# Reading a nanobody interface on a bacterial VOC family protein

The starting design is a 116-residue nanobody that rests all three CDR loops, and some of its framework, against a bacterial VOC family protein. The structures and binding outcomes described here all come from a prediction model, not from measurement.

Target sequence: MAKKASVAGKRKLSPAKKTTAVKKKRTVKKVVVKSKRPSKPKKKVLTTPKGYSSVTPYLIIDKASKAIDYYQKIFGAKVVMRMEKPGGKIGHAELKIGDSKIMLADEFPDMGACSPRAFGGCAVSIHLYTKNVDDVVKRAVAGGAKLLMPVMDMFYGDRSGSIEDPFGHRWYISTHIEDVTPATMRKRAAELYAKKK

Starting nanobody: QVQLQESGGGLVQAGGSLRLSCVASGRISDFDAMVWFRQAPGKERKFVAAINGGSTKYAESVKGRFTISRDNAKNTVHLQMNSLKPEDTAVYYCHSSFYKSPLHYWGKGTQVTVSS

Here is the predicted structure of the unmutated complex.
Amino acid sequence: MAKKASVAGKRKLSPAKKTTAVKKKRTVKKVVVKSKRPSKPKKKVLTTPKGYSSVTPYLIIDKASKAIDYYQKIFGAKVVMRMEKPGGKIGHAELKIGDSKIMLADEFPDMGACSPRAFGGCAVSIHLYTKNVDDVVKRAVAGGAKLLMPVMDMFYGDRSGSIEDPFGHRWYISTHIEDVTPATMRKRAAELYAKKK
Amino acid sequence: QVQLQESGGGLVQAGGSLRLSCVASGRISDFDAMVWFRQAPGKERKFVAAINGGSTKYAESVKGRFTISRDNAKNTVHLQMNSLKPEDTAVYYCHSSFYKSPLHYWGKGTQVTVSS
Repeated sequence: MAKKASVAGKRKLSPAKKTTAVKKKRTVKKVVVKSKRPSKPKKKVLTTPKGYSSVTPYLIIDKASKAIDYYQKIFGAKVVMRMEKPGGKIGHAELKIGDSKIMLADEFPDMGACSPRAFGGCAVSIHLYTKNVDDVVKRAVAGGAKLLMPVMDMFYGDRSGSIEDPFGHRWYISTHIEDVTPATMRKRAAELYAKKK
Repeated sequence: QVQLQESGGGLVQAGGSLRLSCVASGRISDFDAMVWFRQAPGKERKFVAAINGGSTKYAESVKGRFTISRDNAKNTVHLQMNSLKPEDTAVYYCHSSFYKSPLHYWGKGTQVTVSS
């Protein structure tokens, strides 16, 4: 049967197994291995939840459910969380765009939550990197965005365009095409803005 | 803070030329791009031409007829408009923004009228 019976003779009740009985050690024990369930009660809570960044924009939007549809279609956003209020309003939603998230909700003027249109414009622009800025900007405008700056190669190594979406929020959309050092950037700016002879 | 002032509009016969100017109160070297837009009566404001450093871009409807240029010493951007057509009739607006900034500055516009 087992020609290697001598191996089994070592029964190694596995030195590993006795060492697994950590509670036998002075340091151990920390209570320890008696139970796996409570092992989680002291789980260390991350100060930034997994999958989130230290900073996340929160947008107030008139007709936020339509904005979710727009951002899914144009930016490839994925709905992570969606909490509705009566009447189909969005109380809170979170969308993933690329490696980042945005949050959004419908207006709630009684609590001071108003969209950019209530302020005559938007003081914030969200910078979005994407693989194909030309396609995204073209589709955004076809879907009702206003073009603020046409897509062009910028001296600082991005191909960029700028839009105001149908809900009044502003997006600066880029495809990174060249890594440019600060020194090279300053040199290019000086050459491009110098008076031509 | 930054003010943009357009000039050079007016009435011109079809086939004629006009040169628009946009003077900035600040240094235009601080801007990402300078853009001309136009708005015909009852229509949305539409892109015409843009310049960013040495790069230029034109709307298809004006390509080959219009030329955008800049004079950094005078903080001025120009739009040379040749072979004008009645369809070019609009208020022309100068527009600018700072590097990646959400702040956008618009001039008051200058009227261009092309009669047939």

Numbering is sequential along each chain, with no antibody scheme. The binder's A33, V35, F37, F47, A50, N52 and K57 line the target's largely hydrophobic stretch from L147 to M154. In CDR3, K100 lies among the target's H127, Y156 and Y172 and forms a salt bridge with D158. The binder's S29 and N72 reach target Y193.

Every mutation is in the binder, and each candidate is compared with its parent, the best design so far.

## The hydrophobic stretch and the CDR3 site

Q: A33 contacts target M149, while K57 lies on target P150 and M152, hydrogen-bonds to the V151 backbone and sits near the positive R159. What does A33L/K57V do?

A: It is predicted to diminish binding, so the parent stays. The model finds no reliable pose. Crowding by leucine or the lost hydrogen bond could contribute, but the pair cannot separate them.

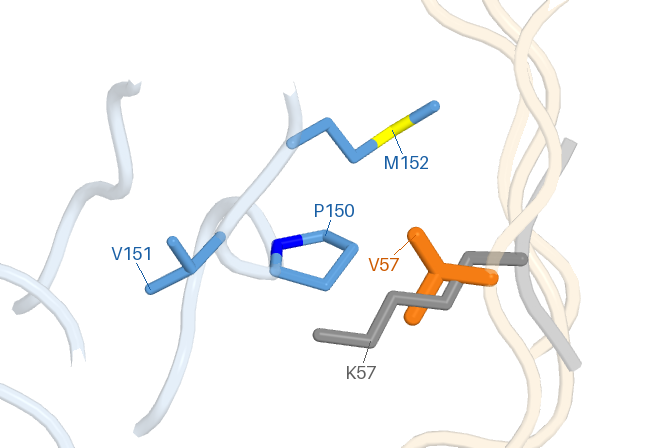
K57V beside target P150, V151 and M152, with the old side chain gray, the new one orange and target residues blue. Here and below, any dashes link polar atoms that lie close in one sampled model; the text counts only contacts that most of the models share.

Q: H95 grazes target L148, H104 contacts target L148 and R170, and K100 pairs with target D158. How does H95M/K100E/H104W fare?

A: This candidate ranks worse and is dropped, with its placement uncertain. Glutamate would put a negative charge beside target D158, a plausible penalty, though the other mutations may matter too.

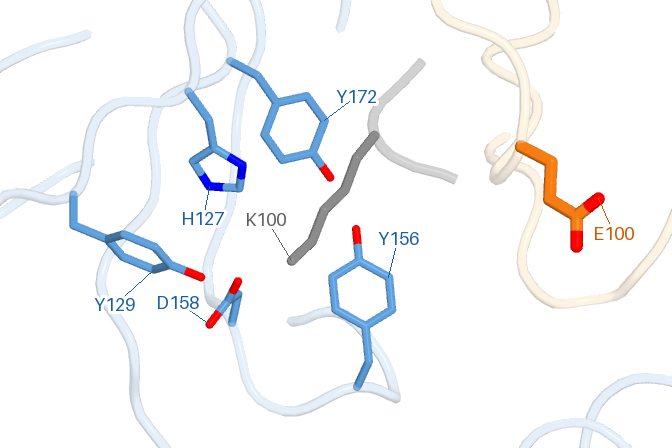
K100E laid onto the parent's pose, near target H127, Y156, D158 and Y172.

## Along CDR2

Q: G53 has no side chain and only brushes target L192. What happens with G53Y?

A: It is predicted to boost binding and becomes the parent. Y53 rests against target L192, and its backbone hydrogen-bonds to K197. The ring probably buries nonpolar surface that glycine leaves open.

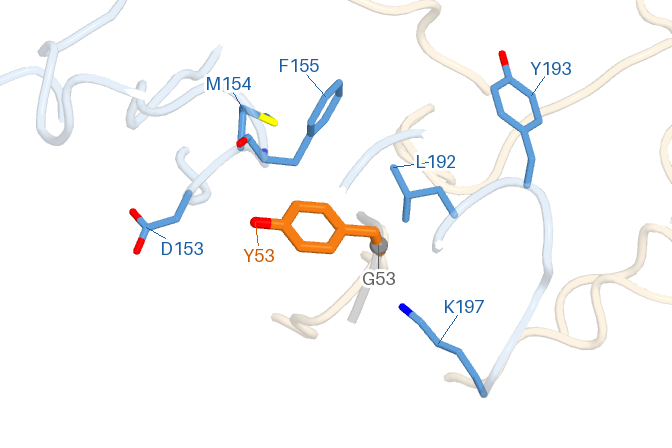
G53Y with target M154, F155, L192 and K197.

Q: N52 touches target M152 and hydrogen-bonds to the D153 backbone. What follows from the similarly sized N52L?

A: The candidate is far less likely to bind, by the model, and N52 stays. No dependable pose emerges. Leucine lacks the amide that makes the hydrogen bond, which suggests that a precise polar fit matters here.

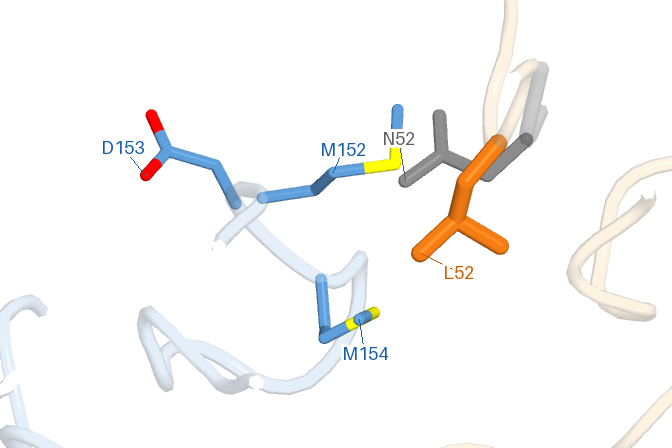
N52L laid onto the parent's pose, beside target M152, D153 and M154.

Q: K57 hydrogen-bonds to the backbone of target V151, close to R159. How does K57W compare?

A: It is predicted to destabilize the complex and is set aside. Without a trustworthy pose the reason is a guess, but the indole may be too bulky here.

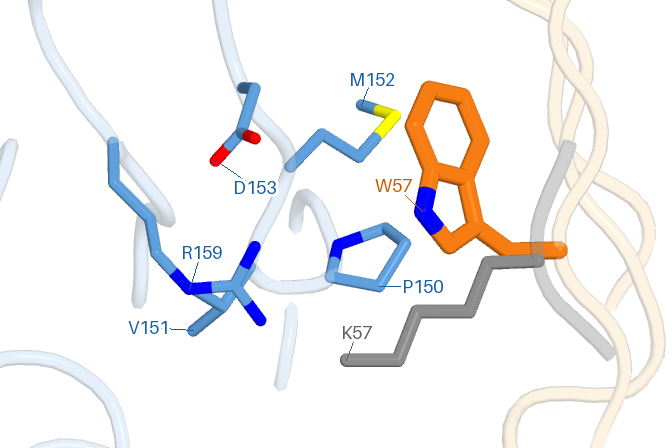
K57W near target P150, V151, M152 and R159.

Q: Y53 leans on target L192, and K57 bonds to target V151. What about Y53G/K57R?

A: The pair ranks worse, leaving the parent in place. The model cannot settle on a pose. Undoing the helpful tyrosine may be explanation enough, so arginine's own effect is unknown.

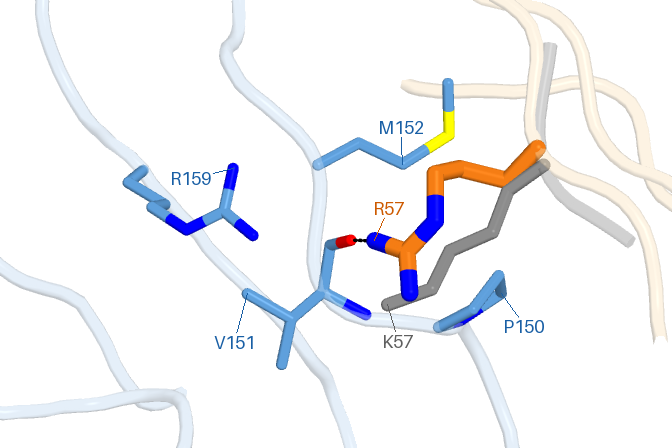
K57R near target V151, M152 and R159.

Q: S55 sits at the fringe of target M152 and D153. What does the added methyl group of S55T do?

A: Predicted binding is about the same, so serine stays. T55 makes fuller contact with target M152, apparently adding too little to matter.

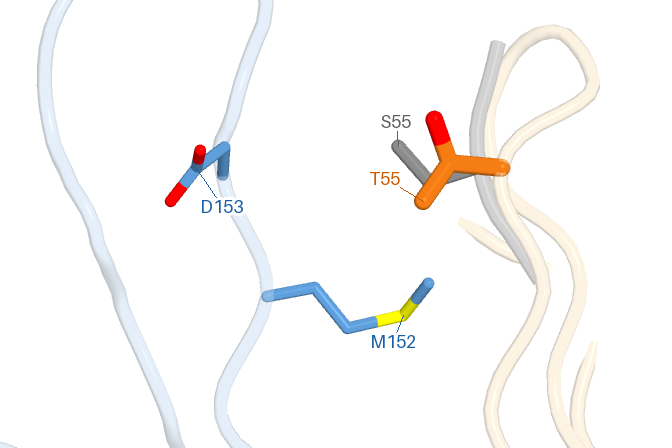
S55T beside target M152 and D153.

## Around the target's F155 and Y156

Q: D30 skims target L192, G54 has no consistent partner, and K100 lies against target H127, Y156 and Y172. How does D30L/G54Y/K100R do?

A: The trio is predicted to stabilize the complex and is carried forward. L30 meets target Y193, and Y54 covers target D153, M154, F155 and L192. R100 keeps the aromatic neighbors, hydrogen-bonds to target Y129 and, through its backbone, to H127, and forms a salt bridge with D158. Arginine's flat, charged end suits a site of rings and a carboxylate, but any of the three mutations could supply the gain.

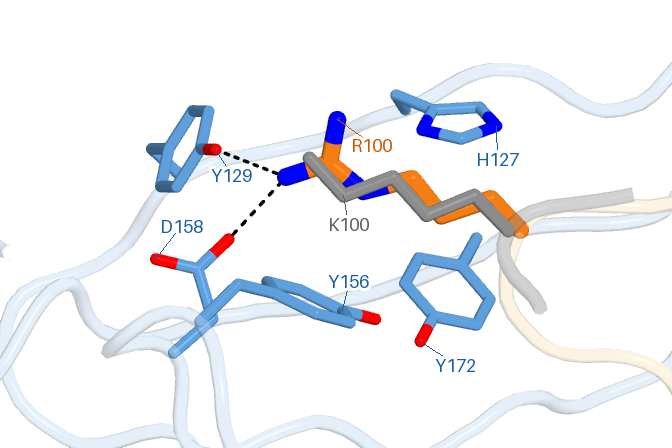
K100R among target H127, Y129, Y156, D158 and Y172.

Q: Y54 now spans target D153, M154, F155 and L192. What is the effect of Y54I?

A: It ranks about level with the parent, which is retained. I54 loses target L192 but keeps the others, suggesting that hydrophobic bulk serves here without an aromatic ring.

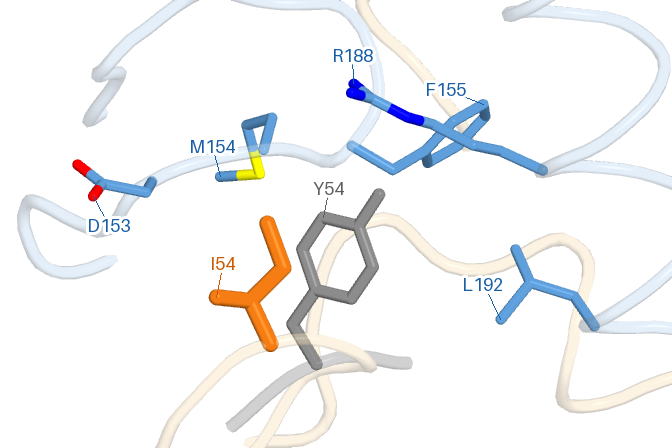
Y54I with target D153, M154, F155 and L192.

Q: L30 contacts target Y193, F31 contacts target F155 and A189, and N52 bonds to target D153. Where does L30V/F31Y/N52Y land?

A: It ranks far worse and is discarded. No convincing pose is found. Tyrosine may not fit where N52 meets the target backbone, although the CDR1 mutations could share the blame.

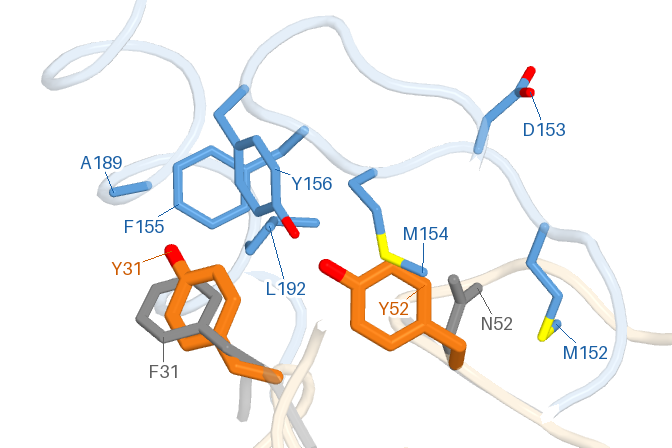
N52Y and F31Y laid onto the parent's pose, near target M152, D153, F155 and A189.

Q: Next to N52 and its bond to target D153, both Y53 and Y54 touch target M154, F155 and L192. What comes of N52F/Y53G/Y54G?

A: Predicted binding diminishes sharply, and the parent stands. The pose is unresolved, but losing the amide and both tyrosines probably removes much of CDR2's contact surface.

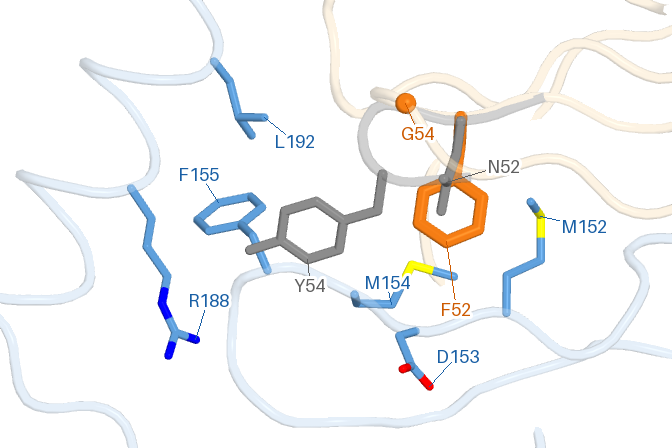
Y54G and N52F laid onto the parent's pose, near target D153, M154, F155 and L192.

Q: R100 sits among the target's rings, bonding to Y129 and pairing with D158. How does R100H compare?

A: By the model it is less likely to bind, so arginine stays. H100 still contacts target H127, Y156 and Y172 and hydrogen-bonds to H127, but the links to Y129 and D158 vanish. Histidine is shorter and mostly neutral, which likely costs more than new contacts elsewhere return.

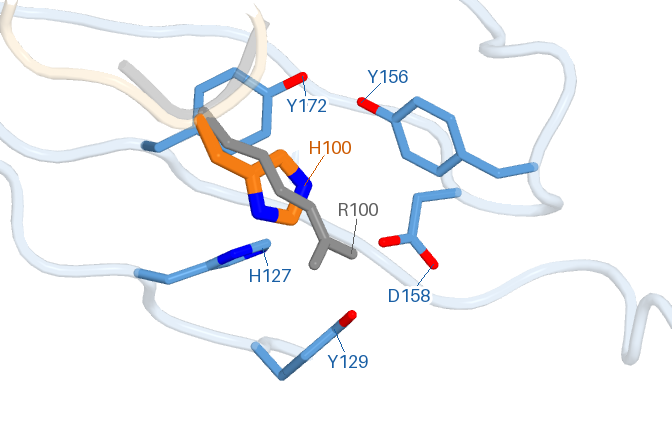
R100H among target H127, Y129, Y156, D158 and Y172.

## The methionine patch and the C-terminal helix

Q: I51 hardly reaches target M152, and K57 bonds to target V151 near R159. What does I51D/K57V bring?

A: The pair is predicted to boost binding and becomes the parent. D51 remains marginal, while V57 lies on target P150 and M152. S55 and N72 gain hydrogen bonds to the backbones of target D153 and K195, respectively, and Y53 shifts from target L192 to K196. Relief of charge repulsion may help, but K57V also appears in the unfavorable A33L/K57V, so context or D51 may be decisive.

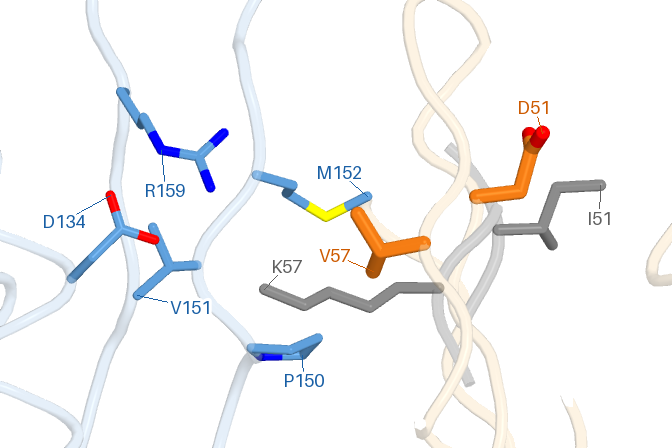
K57V and I51D with target D134, P150, M152 and R159.

Q: Y53 now rests on target K196. What changes with Y53W?

A: Predicted binding hardly moves, and tyrosine is kept. W53 touches the same lysine, so the larger ring seems to find nothing extra.

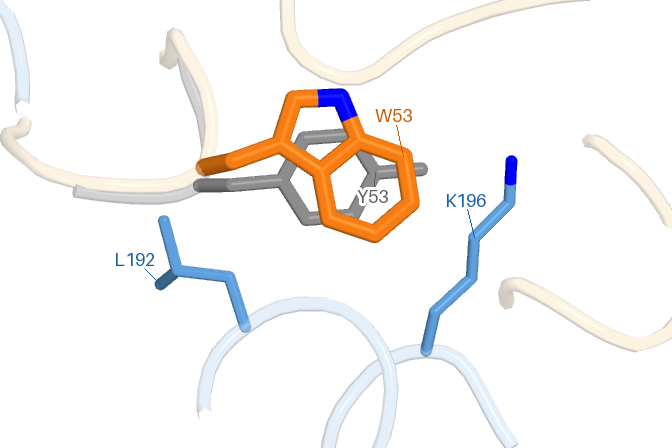
Y53W beside target L192 and K196.

Q: The backbone of I28 hydrogen-bonds to target K196, and N52 contacts target M152 and bonds to D153. How does I28F/N52S turn out?

A: It is predicted to destabilize the complex greatly and is rejected. F28 has no lasting contact, and Y53 and Y54 slip off target K196, D153 and M154 toward L192 and R188. S52 keeps the hydrogen bond to target D153, so that bond alone seems insufficient. Either mutation could cause the rearrangement.

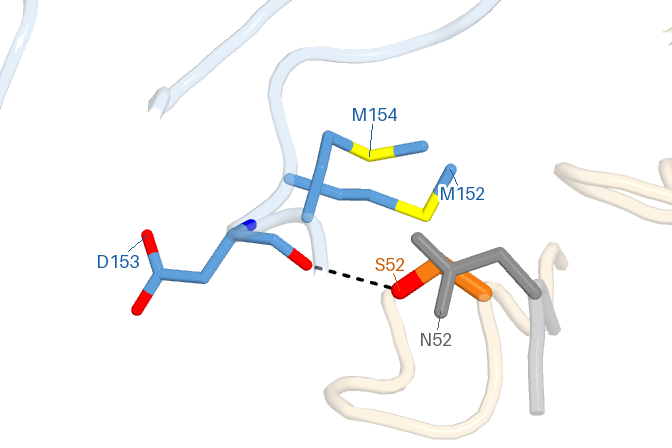
N52S beside target M152, D153 and M154.

Q: A33 touches target M149. What is the result of A33I?

A: The candidate ranks better and takes over as parent. I33 still contacts target M149. Elsewhere, D32 gains a salt bridge to target K196, Y53 regains target L192 and bonds through its backbone to K195, and F47 leaves target L147. Isoleucine may fit the methionine more snugly and adjust how the loops sit. The earlier A33L differs in both shape and background, so size alone is no guide.

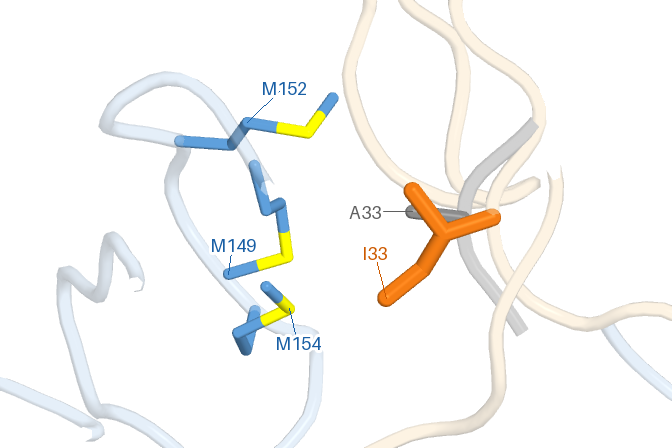
A33I with target M149, M152 and M154.

## Where CDR2 and CDR3 meet the target

Q: N52 bonds to the backbone of target D153, and Y54 covers target D153, M154, F155 and R188. What does N52R/Y54H do?

A: The model makes it much less likely to bind, and the parent is unchanged. It yields no credible pose. Arginine may be too long for asparagine's place, and histidine offers less nonpolar surface than tyrosine.

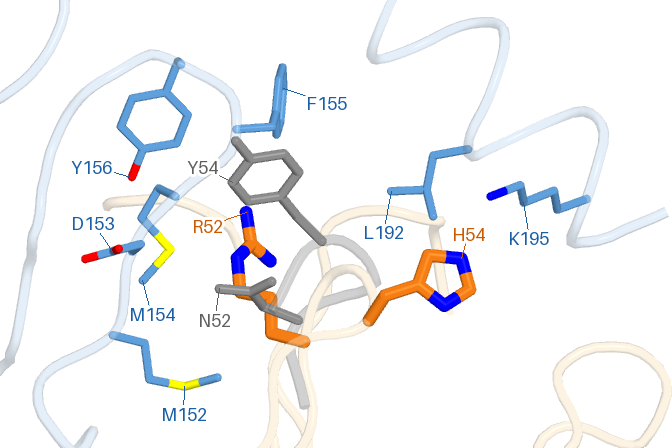
Y54H and N52R near target M152, D153, M154 and F155.

Q: A50 contacts target P150 and M152, V57 contacts target M152, and R100 pairs with target D158. How does A50L/V57L/R100K fare?

A: It ranks far worse and is not kept. L50 has the same partners as alanine, L57 makes only glancing contact, and K100 loses target Y156, the salt bridge and the backbone hydrogen bonds. Y54 and S55 both let go of target D153. The leucines may push CDR2 outward while lysine fits the CDR3 site less well.

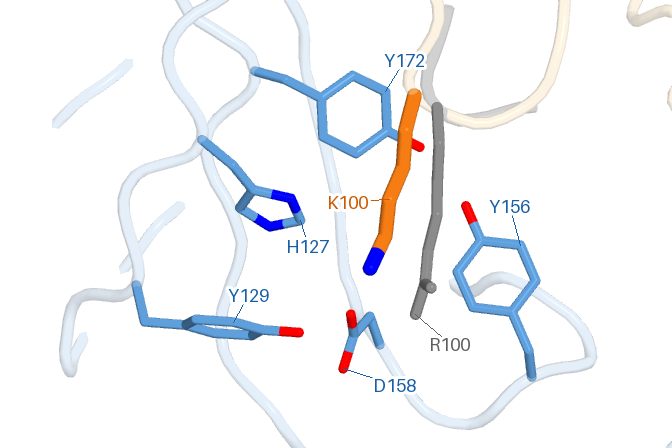
R100K among target H127, Y156, D158 and Y172.

## The whole interface

The best design carries D30L/A33I/I51D/G53Y/G54Y/K57V/K100R. It ranks far better than the start, and its interface is predicted with confidence.

Final sequence: QVQLQESGGGLVQAGGSLRLSCVASGRISLFDIMVWFRQAPGKERKFVAADNYYSTVYAESVKGRFTISRDNAKNTVHLQMNSLKPEDTAVYYCHSSFYRSPLHYWGKGTQVTVSS

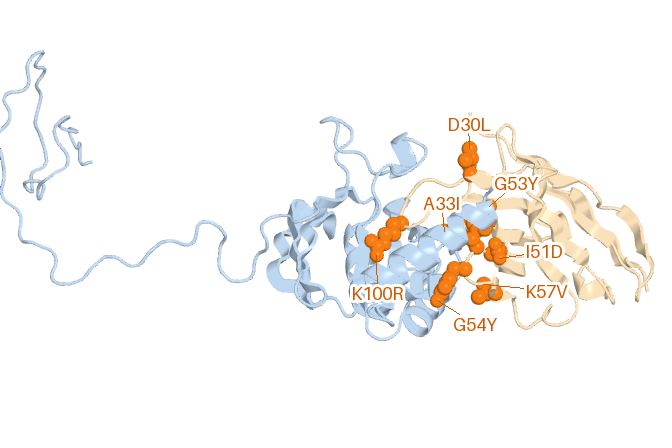
The whole final complex, with the target pale blue, the binder pale orange and side chains that differ from the start as orange spheres.

The predictions favor arginine at binder position 100, lying among target H127, Y156 and Y172 and reaching D158. They also favor keeping N52 against the backbone of target D153. Every candidate that replaces it ranks far worse, although only N52L tests it alone.

Along target M149, P150 and M152, the preferred binder surface is nonpolar and modest in size: I33, V35, A50 and V57, with V57 favored in the company of D51. Position 53 suits an aromatic ring, tyrosine or tryptophan, against the target's C-terminal helix. Position 54 accepts tyrosine or isoleucine over target M154 and F155.

The model argues against histidine at 100, tryptophan at 57 and glycine at 53. Less certainly, because they come with other mutations, it also disfavors glutamate at 100 and leucine at 33, 50 or 57.